# A nanobody against a minor tail protein of Azospirillum baldaniorum

The surface this nanobody covers on the Azospirillum baldaniorum minor tail protein comprises a proline-rich loop near the start of the chain, one face of a helix, and neighbouring strands and turns.

Target sequence, possibly a single domain: MEGLLPNPYPNIPATPRSTVSAAPRLKFLEYGDGYQQVARDGINALDREMTLVHEYLDSVVAGTLRAFLTANYGQVVTCPTVGDNITRNWLLREWSEQFDGNTSFQFQVKLIETH

Starting nanobody: QVQLVETGGGSVQAGDSLTLSCAASERTFSNNFSGWYRQVPGKEREPVAALAGPGGITNYADSVEGRFTISRDNAKNTMYLRMSSLKPEDTAVYYCAAYRRTTLLGGSVYWGQGTQVTVSS

A model of the two together, with the target as the first chain:
């Protein structure tokens, strides 16, 4: 039963500095007369990348998030998408954290959509 | 709105154990990030322990790791802090807190009223 579903990303609010981008996969078709045509490259030709920003986390919240990231990097997690709030599957790719010396932590977490 | 009520505080001697409870007025701890904080008069409120909603990941302040355990009972909608090997330095008002997230970017933090823990030498 364990591992049947991807682990959900922790319910820590992200800040409005969080972003999502979408990159359509396109292919260019060239013809002998010099004409060029553009088409989508496959059925799921839209790949999303999301960066979640968490700010002003205290040490215990930050430690809990760090434990989640360390346990799940390189694996699929579920998370709502910035903007539309649709829960999707993401590859937890990388993160950075900063500590300002005042018991306050910032995280930036990069997620790549999986299909 | 979510209401949080702490119980279980009291006066004990160093080395004793004590369990705090935080009852929520609606389903809270299974889905939300939550935790315990404490405040000594004249100092800022400090974190003690945190519990992630789904998955149940926990983390502790260095000063209490190995002595305190955060847990929950989803059927009773209650979060707990089991405190063992108590020290006079643990004397404080203990507060529970919970996030209620409405969207990825939106939500509120709810606080209880606090319960006093006093540890004598």
């Amino acid at each position: 039963m364990e591992g049947l579903l991807p682990n959900p990303y922790p319910n820590i609010p992200a800040t409005p500095r969080s972003t999502v981008s979408a990159a359509p996969r396109l292919k260019f078709l060239e013809y002998g007369d010099g004409y060029q045509q553009v088409a989508r490259d496959g059925i799921n030709a839209l790949d999303r990348e999301m960066t979640l920003v968490h700010e002003y986390l205290d040490s215990v919240v930050a430690g809990t998030l760090r434990a989640f990231l360390t346990a799940n990097y390189g694996q699929v997690v579920t998370c709502p998408t910035v903007g539309d709030n649709i829960t999707r599957n993401w590859l937890l790719r990388e993160w950075s954290e900063q500590f300002d010396g005042n018991t306050s932590f910032q995280f930036q977490v990069k997620l790549i959509e999986t299909h | 709105q979510v209401q949080l009520v702490e119980t279980g505080g009291g006066s004990v001697q160093a080395g004793d154990s004590l369990t705090l409870s935080c009852a929520a007025s609606e389903r809270t701890f299974s889905n939300n990030f939550s935790g315990w904080y404490r405040q000594v008069p004249g100092k800022e409120r400090e974190p003690v322990a945190a519990l992630a909603g789904p998955g149940g990941i926990t983390n502790y302040a260095d000063s209490v790791e190995g002595r305190f355990t955060i847990s929950r009972d989803n059927a009773k909608n209650t979060m707990y802090l089991r405190m063992s090997s108590l020290k006079p330095e643990d004397t404080a008002v203990y507060y529970c807190a919970a996030y209620r997230r409405t969207t990825l970017l939106g939500g509120s933090v709810y606080w209880g009223q606090g319960t006093q823990v006093t540890v004598s030498s």

Numbering is sequential along each chain, without an antibody scheme. All structures and outcomes here are computed predictions, untested by experiment. Each mutant is built on and compared with the baseline, the best design so far. Changes are always in the binder.

## Across the three CDR loops

How does a mutant fare with lysine in place of Asn31 (CDR1), valine in place of Asn59 (CDR2) and valine in place of Thr103 (CDR3)?

Result: It is inferior by the score and is discarded. In the baseline, Asn31 makes a backbone hydrogen bond to the target's Asn11, Asn59 rests on the target's Gly63 and Thr64, and Thr103 grazes the target's Asn85. The mutant has no reliable predicted pose, and no single change can be blamed.

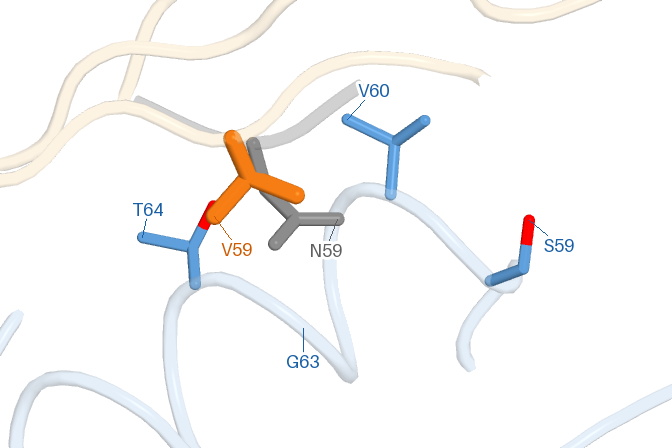
Valine in place of Asn59 beside target Ser59, Val60, Gly63 and Thr64, with the old side chain gray, the new orange and the target blue. The close-ups each come from a single predicted structure, whose polar contacts are dashed; only those that persist from model to model count as bonds in the text.

What comes of leucine in place of Phe33, in CDR1?

Result: By the score this mutant is superior, and it becomes the baseline. Both side chains lie against the target's Ile12, Val61 and Thr64, so the contacts alone do not explain the gain. Smaller, flexible leucine may fit these branched residues better than a rigid ring.

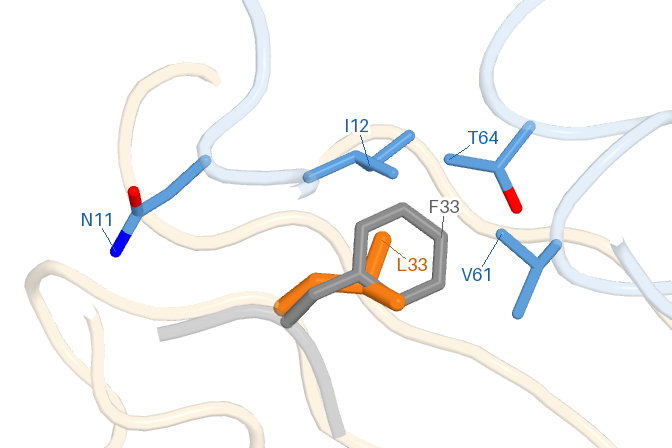
Leucine in place of Phe33, with target Asn11, Ile12, Val61 and Thr64.

What about leucine in place of Ala52, in CDR2?

Result: This mutant is far superior by the score, and the change is kept. Alanine hardly reaches the target's Thr64, whereas leucine meets the target's Pro10 and Phe68, probably filling a hydrophobic gap between loop and helix. The binder's Asn31 loses its bond to target Asn11, but binder Asn32, Tyr99 and Arg101 gain contacts with that loop.

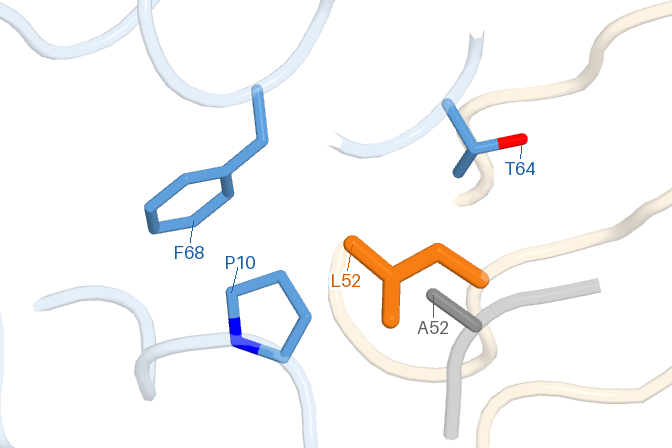
Leucine in place of Ala52, with target Pro10, Thr64 and Phe68.

How does the score respond to serine in place of Gly55 (CDR2), with arginine in place of Gly106 and threonine in place of Val109 (both CDR3)?

Result: The mutant is superior, and all three changes enter the baseline. Gly106 only brushed the target's Pro13, and none of the new residues touches the target steadily, so the effect is presumably indirect and cannot be assigned to one. The binder's Leu52 gains target Ile12 and Thr64, and its Asn59 hydrogen-bonds to the backbone of target Val60. Binder Leu33 loses target Thr64 and a backbone bond to Asn11.

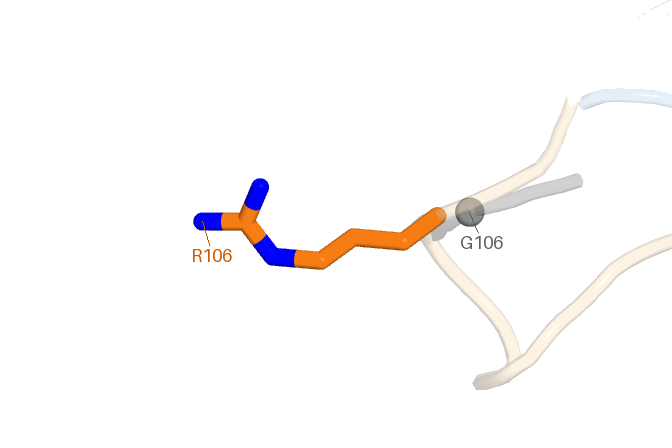
Arginine in place of Gly106, with no target residue close enough to draw.

## Around the target's proline-rich loop

Does valine in place of Arg100, in CDR3, matter?

Result: The score is about level, so the baseline stays. Neither residue has a lasting target contact, which probably explains why the charge is dispensable.

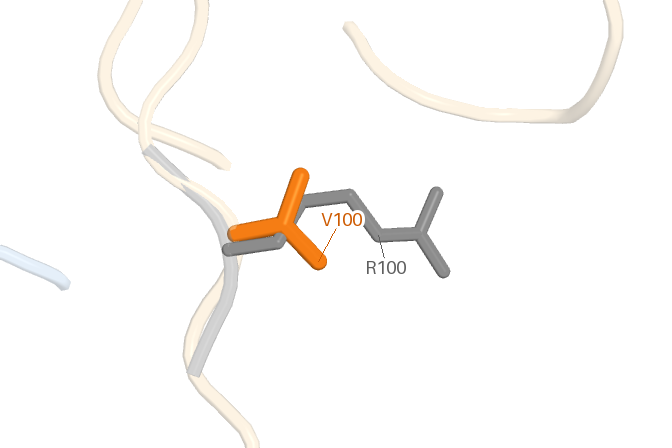
Valine in place of Arg100, with no target residue near enough to show.

What happens with glutamine in place of Asn32, in CDR1?

Result: The mutant is comparable by the score and is not adopted. Both amides hydrogen-bond to the target's Asn11. The longer glutamine also leans on it, but the binder's Asn59 loses its hold on target Val60, and there is no net gain.

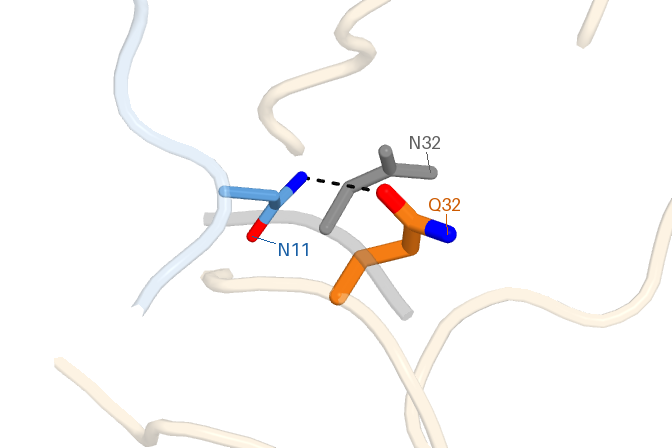
Glutamine in place of Asn32, with target Asn11.

## Between the target's loop and helix

What does phenylalanine in place of Ala50, in CDR2, do?

Result: It makes the design inferior by the score. Alanine touches the target's Val61, and the ring adds Val60. However, binder Leu33 loses target Val61, and binder Leu52 trades target Ile12 and Thr64 for Phe68. The extra bulk seems to displace its neighbours.

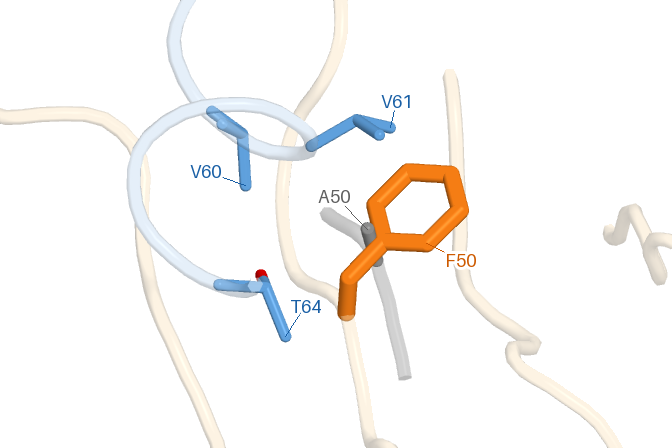
Phenylalanine in place of Ala50, with target Val60, Val61 and Thr64.

How does a mutant fare with isoleucine in place of Leu33 (CDR1), leucine in place of Arg101 and histidine in place of Thr103 (both CDR3)?

Result: By the score it is inferior. Ile33 still meets the target's Ile12 and Val61, and His103 still meets its Asn85. Leu101 exchanges target Pro80 for Pro13 and cannot make arginine's side-chain hydrogen bond to target Asn11. That loss is a plausible cause, though it is not tested alone.

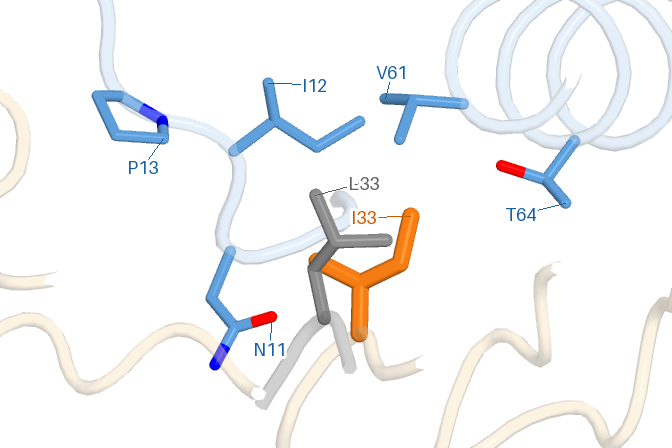
Isoleucine in place of Leu33, with target Asn11, Ile12, Pro13, Val61 and Thr64.

What follows from alanine in place of the binder's Leu52, in CDR2?

Result: This reversal is inferior by the score. Leucine spans the target's Pro10, Ile12 and Thr64, while alanine only skims Thr64. Both directions of the swap thus suggest that this gap needs a larger nonpolar group.

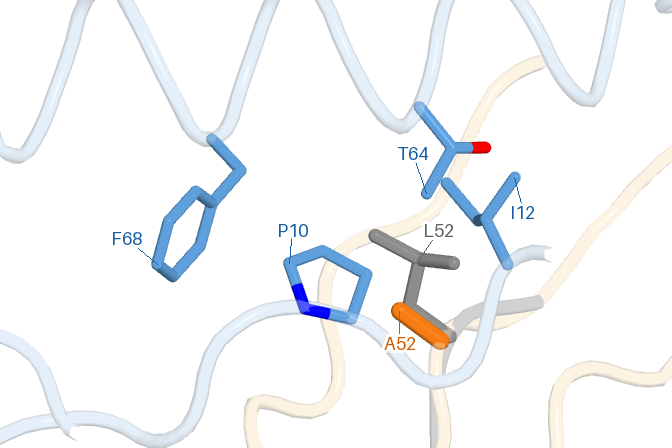
Alanine in place of binder Leu52, with target Pro10, Ile12, Thr64 and Phe68.

And glycine in place of Ile57, also in CDR2?

Result: The mutant is far inferior by the score. Isoleucine covers Thr64, Ala67 and Phe68 on the target's helix. Glycine leaves that patch and lies loosely near target Asn7 and Pro8. Removing a hydrophobic anchor and loosening the backbone probably lets the binder shift.

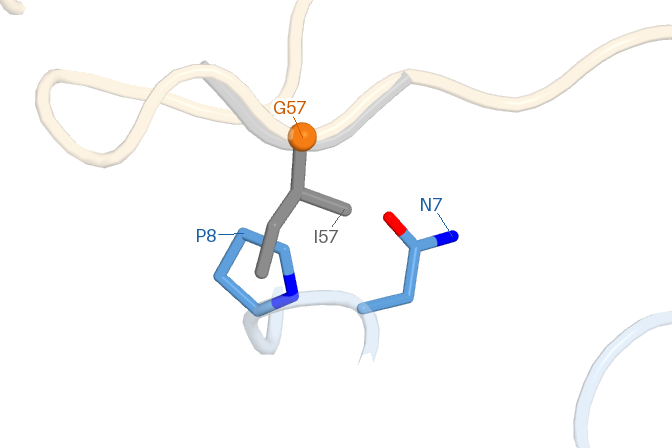
Glycine in place of Ile57 near target Asn7 and Pro8, with the old binder laid onto the new pose.

## CDR1 and CDR3 against the target's loops

What is the effect of proline in place of Leu33 (CDR1), with tryptophan in place of Leu104 and lysine in place of Leu105 (both CDR3)?

Result: The combination is far inferior by the score. Pro33 keeps the target's Ile12 but swaps Val61 for Asn11. Trp104 spreads over target Pro16, Ser18, Thr81, Val82, Gly83 and Asn85, yet gives up leucine's contacts with target Leu52 and Pro80. Lys105 barely reaches target Ala14, where leucine sat. Any of these could be responsible, and tryptophan's wider footprint does not rescue the mutant.

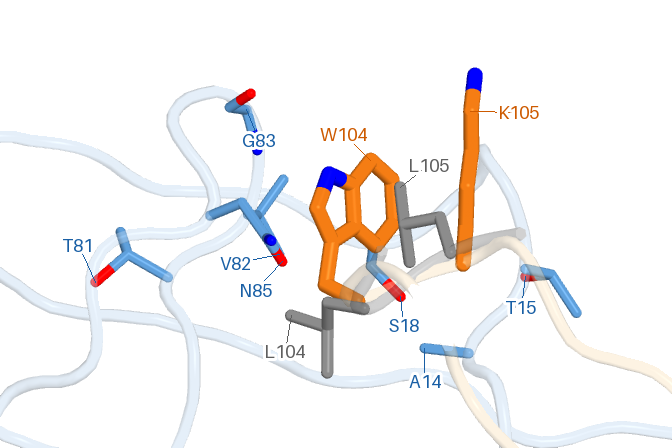
Tryptophan in place of Leu104 and lysine in place of Leu105, with target Ala14, Thr15, Ser18, Thr81, Val82, Gly83 and Asn85.

How does tyrosine in place of Leu33, in CDR1, compare?

Result: It is inferior by the score. Tyrosine keeps the target's Ile12 and Val61 and adds Pro13, but binder Asn32 loses its bond to target Asn11, and binder Tyr99 loses target Ile12. Like phenylalanine, it may be too bulky here.

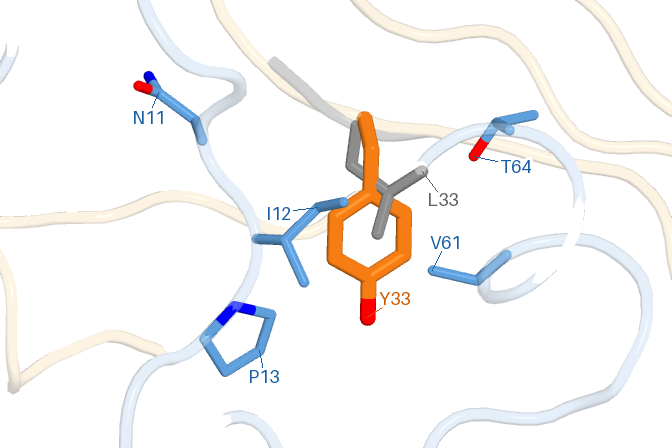
Tyrosine in place of Leu33, with target Asn11, Ile12, Pro13, Val61 and Thr64.

What about arginine in place of Thr102, in CDR3?

Result: The score hardly moves, and the baseline stands. Threonine only grazes the target's Asn85 and arginine finds no steady partner, so this position appears peripheral.

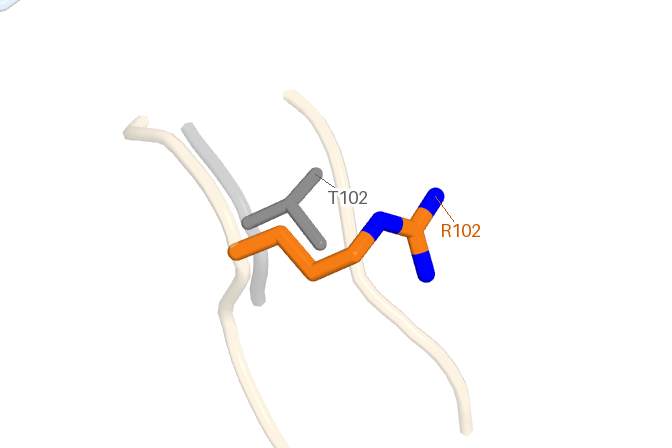
Arginine in place of Thr102, with no target residue within drawing range.

Does isoleucine in place of Leu104, in CDR3, make a difference?

Result: The two are roughly equal by the score, so leucine remains. Both nestle against the target's Leu52, Pro80 and Val82 and make a backbone hydrogen bond to its Asn85. Isoleucine adds a backbone bond with target Ala14, without net benefit. This pocket seems to accept either isomer.

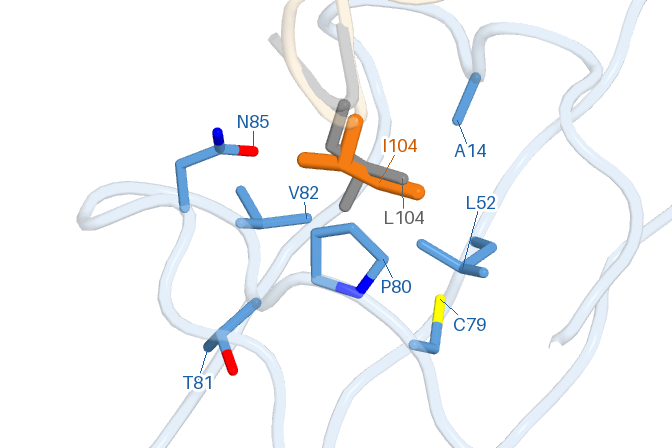
Isoleucine in place of Leu104, with target Ala14, Leu52, Pro80, Val82 and Asn85.

## The target's helix and the loop beside it

What comes of asparagine in place of Ile57, in CDR2?

Result: The score rates this mutant inferior. Asparagine makes only faint contact with the target's Thr64 and Ala67 and loses Phe68. Its polar amide is probably a poor substitute for isoleucine on this largely nonpolar patch.

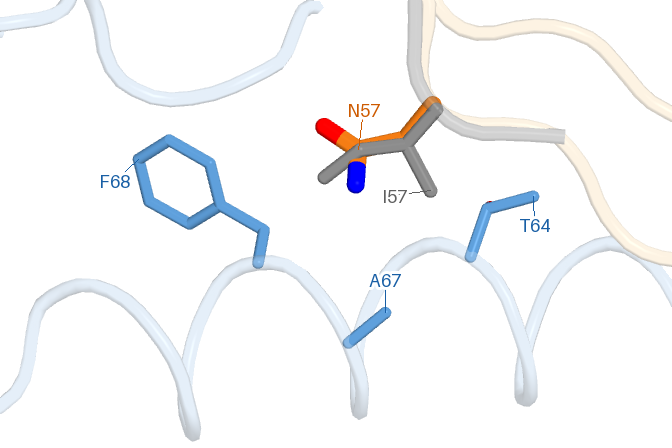
Asparagine in place of Ile57, with target Thr64, Ala67 and Phe68.

How does methionine in place of Tyr99, in CDR3, fare?

Result: It is on a par with the baseline by the score and is not kept. Tyrosine lies along the target's Asn11, Ile12 and Pro13. Methionine retains Ile12 and makes a backbone hydrogen bond to Asn11, so the ring appears optional.

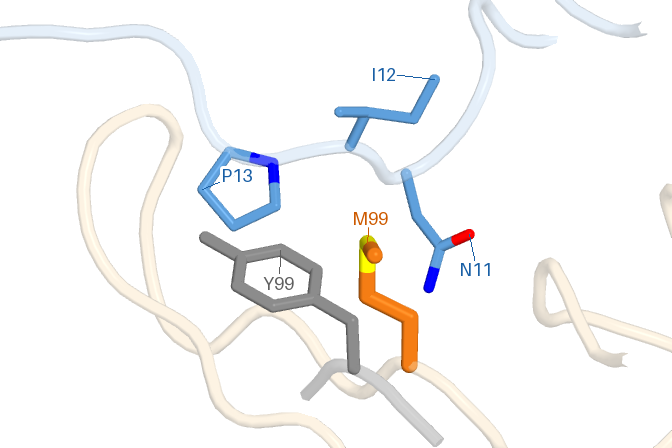
Methionine in place of Tyr99, with target Asn11, Ile12 and Pro13.

## The whole interface

The best design carries Leu33, Leu52, Ser55, Arg106 and Thr109. It is far superior to the start by the score, and its interface is predicted with confidence.

Final nanobody: QVQLVETGGGSVQAGDSLTLSCAASERTFSNNLSGWYRQVPGKEREPVAALLGPSGITNYADSVEGRFTISRDNAKNTMYLRMSSLKPEDTAVYYCAAYRRTTLLRGSTYWGQGTQVTVSS

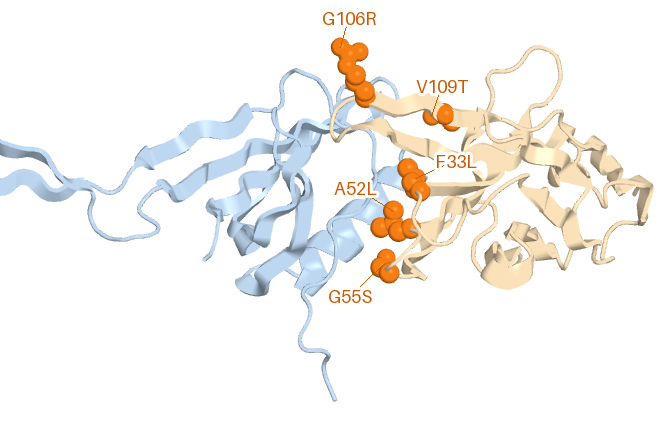
The final complex, target pale blue and binder pale orange, with side chains that differ from the start as orange spheres.

The predictions favor medium-sized aliphatic side chains at the core: binder Leu52 on target Pro10, Ile12 and Thr64; binder Ile57 on target Thr64, Ala67 and Phe68; and binder Leu33 on target Ile12 and Val61. At binder position 104, leucine or isoleucine suits the pocket of target Leu52, Pro80 and Val82.

Polar contacts surround this core. The target's Asn11 pairs with an amide at binder position 32 and with binder Arg101, while binder Tyr37 bonds to target Asp58, though the need for these bonds is not tested in isolation. Binder positions 99, 100 and 102 each tolerate the substitution tried.

The predictions argue against aromatic rings at binder positions 33 and 50, alanine at 52, and glycine or asparagine at 57. They favor side chains that fill the hydrophobic gaps without crowding their neighbours.